# A nanobody against a Cytophagales esterase

The most distinctive residue of the site on this Cytophagales esterase was an arginine, projecting from a helix beside a patch of leucines, valines and phenylalanines. Arginine offers both a charged tip for polar partners and a hydrocarbon stem for nonpolar ones.

Target sequence: MRAPLVFGPAGFGFYQVDFSSGKPVFNHAQQLVGQRLLLRFMQEASAQYGIPVGQVYLLGFSQGAIMAYDVALTYPAQVRGVLAFSGRMLAESRQHHAPTAEIQRVQFFLSHGRYDDKLPAFYADEAVDFLKTVGIAPRYEAFEGGHEVSVQGLTAARQWLAQQP

Starting nanobody, numbered sequentially along the chain: QVQLQESGGGLVQAGGSLRLSCAASGTTLSDNLNGWYRQAPGKERELVAGIFTDGGTMYADSVKGRFTISRDNAKNTVYLQMNSLKPEDTAVYYCAVLSSLLQWILNEPAYWGQGTQVTVSS

All structures and binding effects here were computed rather than measured, and may be mistaken.

Initially, target Arg158 formed a salt bridge with the binder's framework Glu44. The binder's CDR2 loop lay against target Val149 and its neighbours, while CDR3 covered target Leu59, Phe85 and Leu154. Each candidate was made from, and compared with, the best design so far, called the incumbent. Residues below belong to the binder unless assigned to the target.

## CDR3 beside the target's arginine

The first candidate combined Ser100 to Gly, Leu102 to Pro and Ile105 to Pro, and its predicted affinity was much lower. Ser100 and Leu102 had only grazed the esterase, but Ile105 had nestled among target Leu59, Phe85, Leu154, Ala157 and Arg158. No reliable pose emerged. Glycine loosens a backbone and proline constrains it, so the loop may have lost its shape along with its packing.

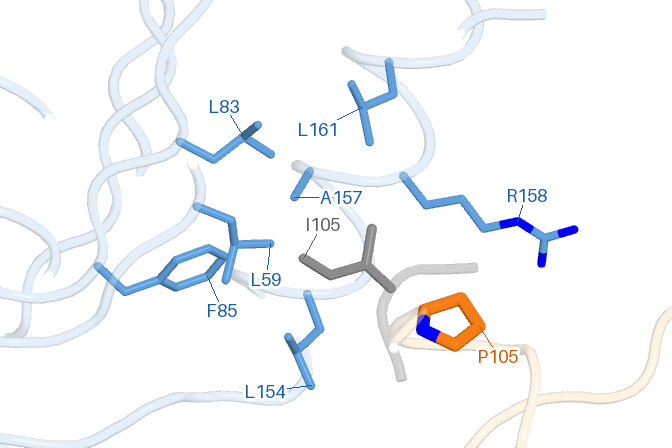
Ile105 to Pro, laid onto the earlier pose near target Leu59, Phe85 and Arg158, with the old side chain gray, the new one orange and target residues blue. In every panel, a dashed line is a polar contact in that particular model; the description keeps to bonds found in a majority of the models.

Thr57 to Ala in CDR2, with Leu106 to His and Asn107 to Ser in CDR3, was predicted to be strongly deleterious. Asn107 had rested against target Arg158, while Thr57 and Leu106 had brushed target Glu148 and Arg158, respectively. Serine may have been too short to replace asparagine, although the complex was too uncertain to show this.

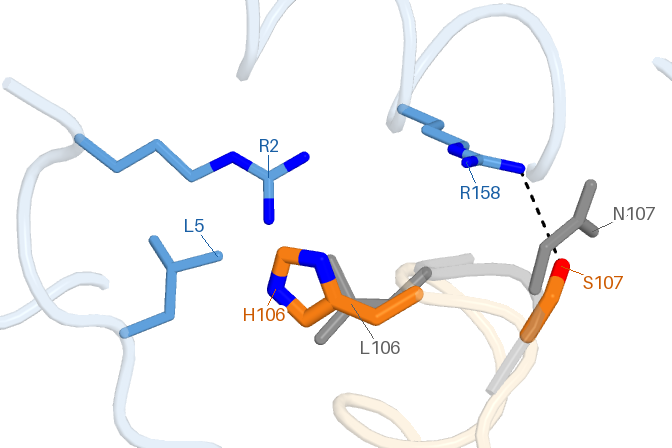
Leu106 to His and Asn107 to Ser, with target Arg2, Leu5 and Arg158.

Pairing Leu106 to Phe with Asn107 to Asp also lowered predicted affinity sharply. Aspartate might seem a natural partner for target Arg158, but no dependable pose supported a salt bridge. Either its charge or the neighbouring ring could have been responsible.

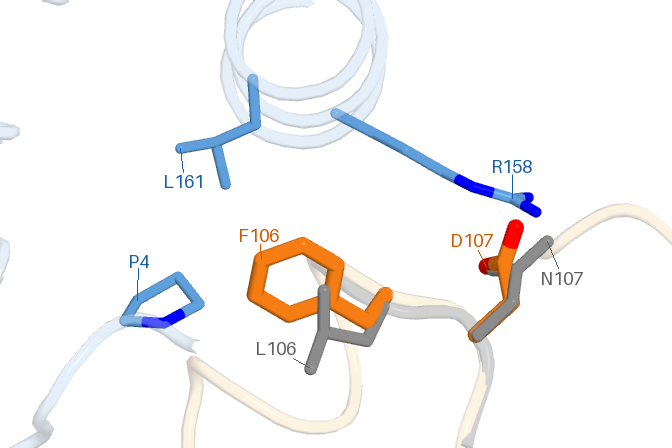
Leu106 to Phe and Asn107 to Asp, laid onto the earlier pose near target Pro4, Arg158 and Leu161.

Ile105 to Val alone was predicted to be neutral. In a shifted pose, valine no longer reached target Leu154 but kept the rest of isoleucine's packing. A smaller branched side chain apparently sufficed, and the starting design remained the incumbent.

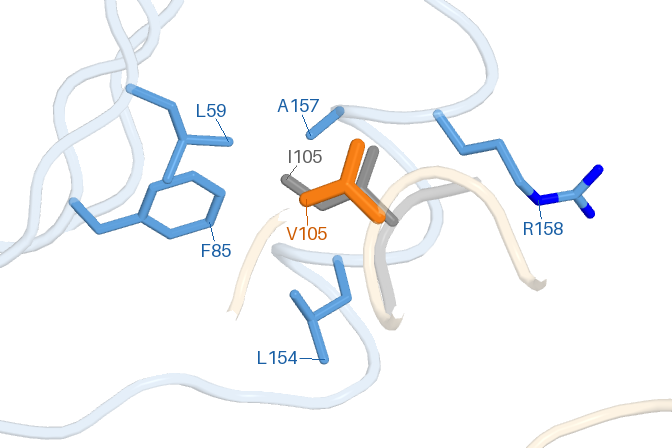
Ile105 to Val near target Leu59, Phe85 and Leu154, with the old binder laid onto the new pose.

## CDR2 and the rim of the site

Thr53 to Met and Gly56 to Arg, both in CDR2, were together predicted to be beneficial and were carried forward. Position 53 made no steady contact before or after, whereas Arg56 now lightly touched target Phe61 and His147. The pose shifted, bringing Leu102 against target Tyr15 and Phe26, so the benefit may have been indirect.

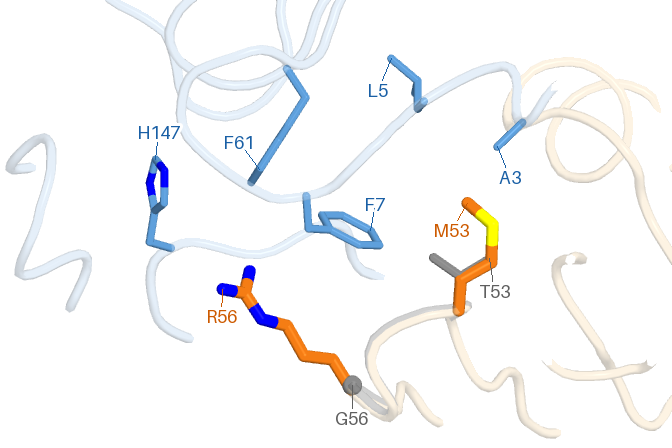
Gly56 to Arg and Thr53 to Met, with target Phe7, Phe61 and His147 and the old binder laid onto the new pose.

Returning Arg56 to Gly while changing CDR3's Glu108 to Leu gave much lower predicted affinity. Faint contacts disappeared at both positions, with target Phe61 and His147 at the first and target Lys23 at the second. The pose moved, and Leu102 left target Phe26. One or both charged residues may have helped orient the binder.

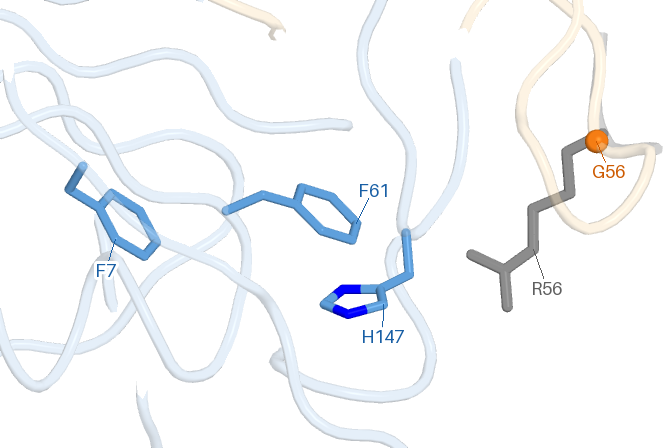
Arg56 to Gly, with target Phe7, Phe61 and His147.

Arg56 to Tyr with Ser100 to Thr was predicted to be highly deleterious. In the incumbent, CDR3's Ser100 lay against target Phe26, where an extra methyl group might have crowded it. Tyrosine also replaced a flexible, charged side chain with a rigid ring. Without a credible pose, neither explanation could be checked.

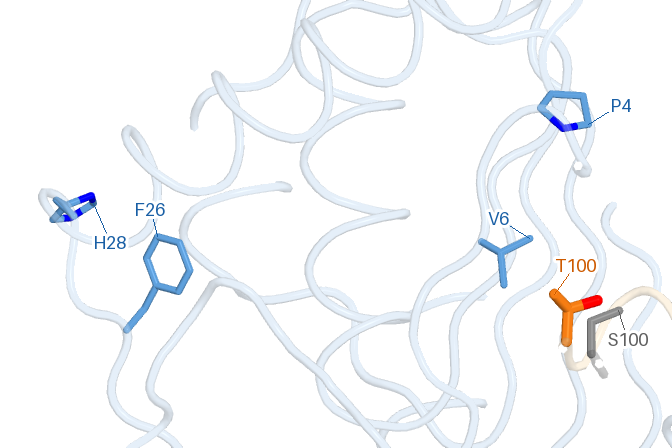
Ser100 to Thr, with target Val6, Phe26 and His28.

## CDR3 along the target helix

Trp104 to Phe raised predicted affinity, and this candidate became the incumbent. Both rings packed against target Leu154, so the contacts did not explain the gain. The smaller ring, which lacks tryptophan's polar NH, perhaps suited that nonpolar surface better.

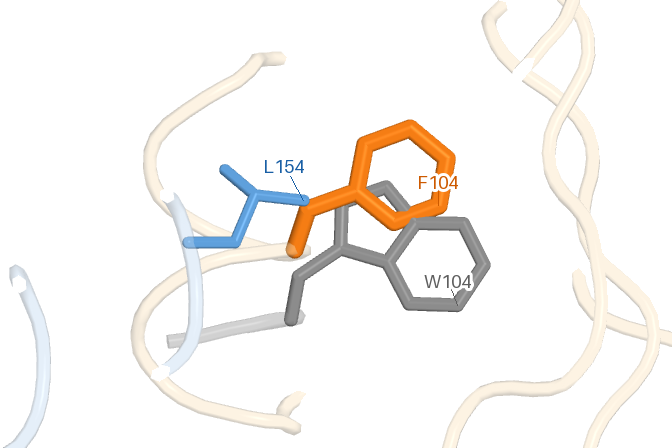
Trp104 to Phe beside target Leu154.

With Leu106 to Thr and Pro109 to Phe, predicted affinity was lower. Thr106 replaced glancing contacts with target Arg158 and Leu161 by a backbone hydrogen bond to that arginine. Neither residue at 109 engaged the target steadily, but losing proline's rigidity may have outweighed the new bond.

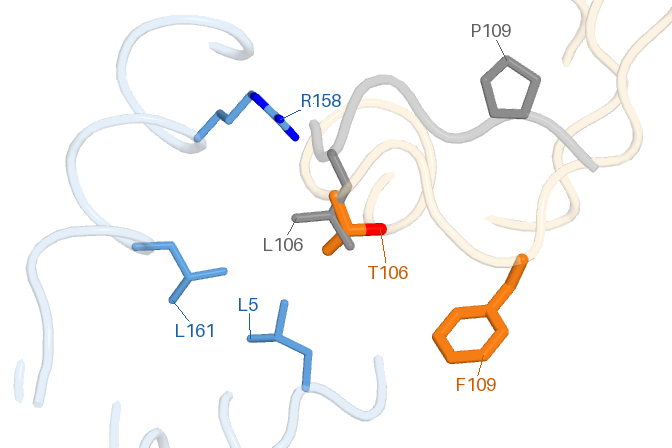
Leu106 to Thr and Pro109 to Phe, with target Leu5, Arg158 and Leu161.

Gln103 to Arg plus Ile105 to Tyr brought a large fall in predicted affinity. Gln103 had no stable partner, whereas Ile105 occupied the hydrophobic patch around target Leu59 and Phe85. Tyrosine was plausibly too bulky or polar there, though the candidate could not be placed reliably and the added charge remained a suspect.

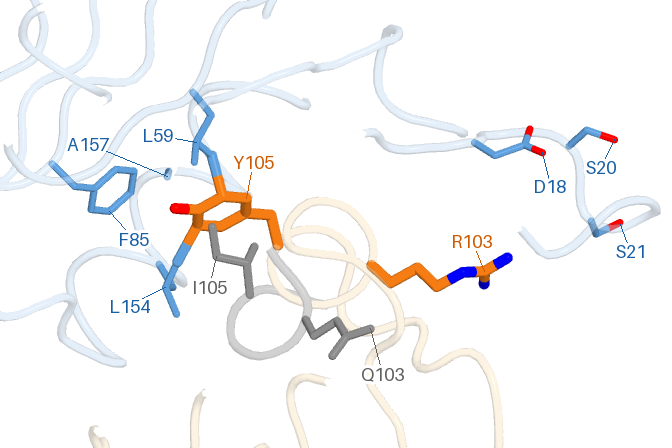
Ile105 to Tyr and Gln103 to Arg, with target Asp18, Leu59, Phe85 and Leu154.

The combination of Leu102 to Ala, Asn107 to Gln and Ala110 to Asp was predicted to be beneficial, and all three were kept. Ala102 packed against target Leu5, where leucine had only skimmed target Val6 and Leu59. Gln107 stayed against target Arg158 without the hydrogen bond that Asn107 had made in the incumbent, and position 110 remained without steady contact.

Elsewhere, Ser100 met target Phe7, and Leu106 gained packing with target Leu5 and a backbone hydrogen bond to target Arg158. This suggested a better seated loop, for which no single substitution could be credited.

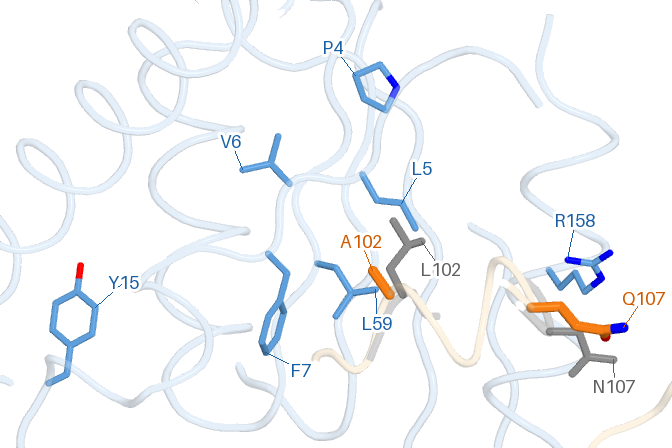
Leu102 to Ala and Asn107 to Gln, with target Leu5, Val6, Leu59 and Arg158.

## CDR2 and the target's valines

Phe52 to Tyr and Tyr59 to Asp in CDR2, together with Ile105 to Val, were predicted to be severely deleterious. Phe52 had leaned on target Val149, and Tyr59 had grazed target Val151. No trustworthy pose was found. Since valine at 105 had been tolerated earlier, the likelier cause was adding a hydroxyl or a negative charge near these nonpolar residues.

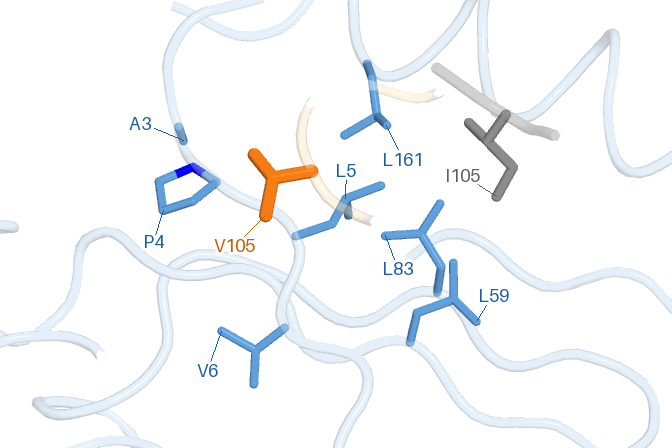
Ile105 to Val, laid onto the earlier pose, with target Leu5, Leu59, Leu83 and Leu161.

Tyr59 to Arg left predicted affinity essentially unchanged and was not adopted. Arginine brushed target Val151 just as tyrosine had, suggesting that this peripheral position did not need a ring.

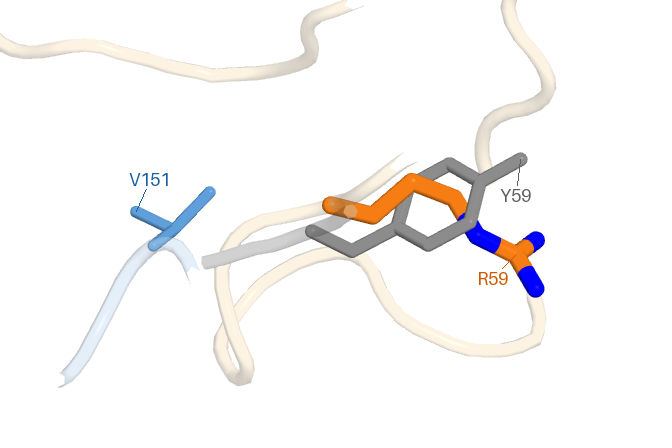
Tyr59 to Arg beside target Val151.

## CDR1 and the hydrophobic face of CDR3

Predicted affinity dropped steeply with Leu33 to Phe in CDR1 and Leu98 to Gly in CDR3. Neither leucine had steadily touched the esterase. Phe33 reached target Phe12, but Phe104 lost its packing with target Leu154, as did Leu106 with target Leu5. Glycine, also out of contact, may have removed internal support for CDR3, or the new ring may have displaced the loop.

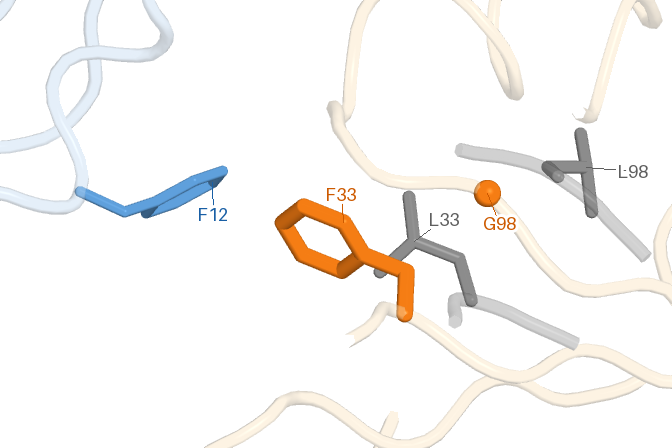
Leu33 to Phe and Leu98 to Gly, with target Phe12.

The next candidate, Leu101 to Phe with Phe104 to Ile, had far lower predicted affinity. Phe101 retained target Leu59, Val149 and Leu154 and added target Pro9, Phe61 and Phe85. Ile104 still met target Leu154, and Leu106 gained target Pro24 and Phe26. However, Phe52 and Met58 both lost target Val149. Broader CDR3 contact may therefore have come at the expense of CDR2's fit.

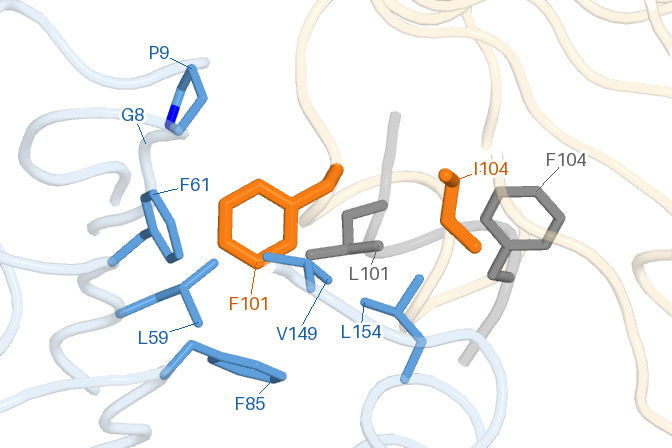
Leu101 to Phe and Phe104 to Ile, with target Leu59, Phe61, Val149 and Leu154.

Ile105 to Val with Leu106 to Thr gave higher predicted affinity and became the incumbent. Both positions kept their backbone hydrogen bonds to target Arg158 as the pose shifted. Val105 still packed against target Leu59, Ala157 and Arg158 but released target Phe85 and Leu154. Positions 102 and 106 left target Leu5, and Ser100 left target Phe7.

These losses did not explain the improvement. Each substitution had appeared earlier in candidates that were not kept, so their value probably depended on the surrounding sequence.

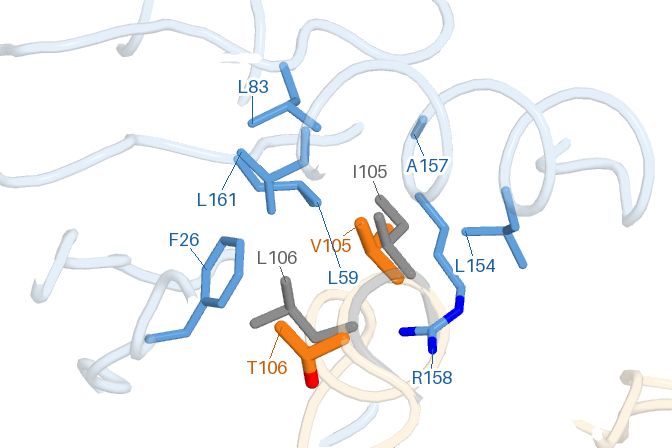
Ile105 to Val and Leu106 to Thr near target Leu59, Ala157 and Arg158, with the old binder laid onto the new pose.

Changing Leu33 to Met was predicted to be neutral, and the incumbent stood. Neither side chain contacted the target steadily. A shift in pose brought Ala102, Val105 and Thr106 against target Leu5, suggesting that packing there was not enough to raise predicted affinity.

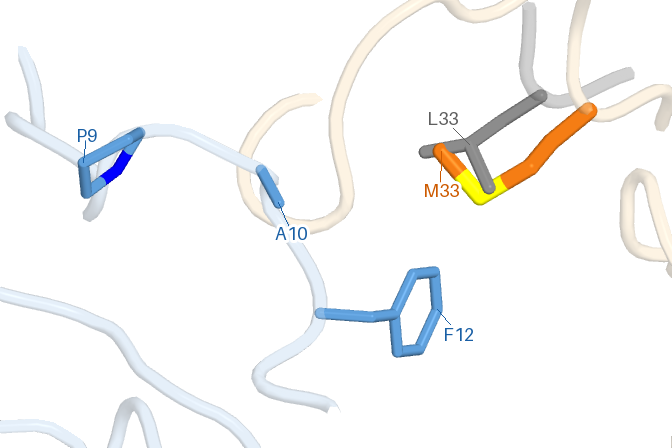
Leu33 to Met, with target Pro9, Ala10 and Phe12.

## The whole interface

The best design carried Thr53 to Met, Gly56 to Arg, Leu102 to Ala, Trp104 to Phe, Ile105 to Val, Leu106 to Thr, Asn107 to Gln and Ala110 to Asp. Its predicted affinity was much higher than the starting nanobody's, and its interface was modelled with confidence.

Final sequence: QVQLQESGGGLVQAGGSLRLSCAASGTTLSDNLNGWYRQAPGKERELVAGIFMDGRTMYADSVKGRFTISRDNAKNTVYLQMNSLKPEDTAVYYCAVLSSLAQFVTQEPDYWGQGTQVTVSS

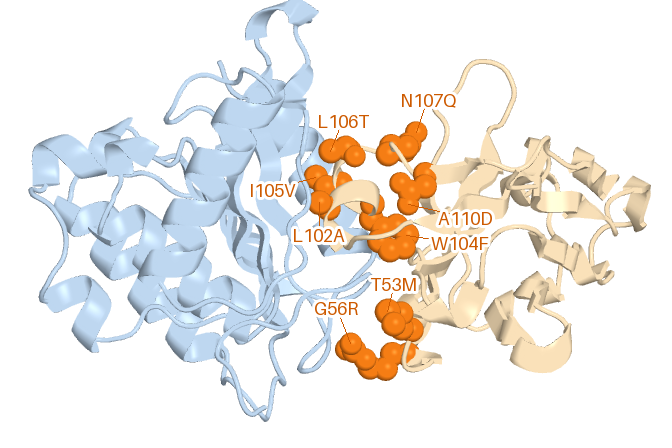
The final complex, with the target pale blue, the binder pale orange and side chains that differ from the start as orange spheres.

The predictions favored moderately sized nonpolar side chains over the hydrophobic patch: leucine at 101 against target Leu59, Val149 and Leu154, phenylalanine rather than tryptophan at 104, and valine or isoleucine at 105. Leu47 and Met58, never varied, covered the region around target Val151. Target Arg158 was held by backbone hydrogen bonds from Val105 and Thr106 and by packing from the neutral, polar Gln107.

The predictions disfavored candidates with new glycines or prolines in CDR3, aromatic rings at 101, 105 or 106, serine or aspartate at 107, or tyrosine at 52 with aspartate at 59. Each warning came from combined substitutions and so remained tentative. Overall, the predictions favored a compact CDR3 face that engaged the target's arginine while leaving CDR2 seated on the target's valines.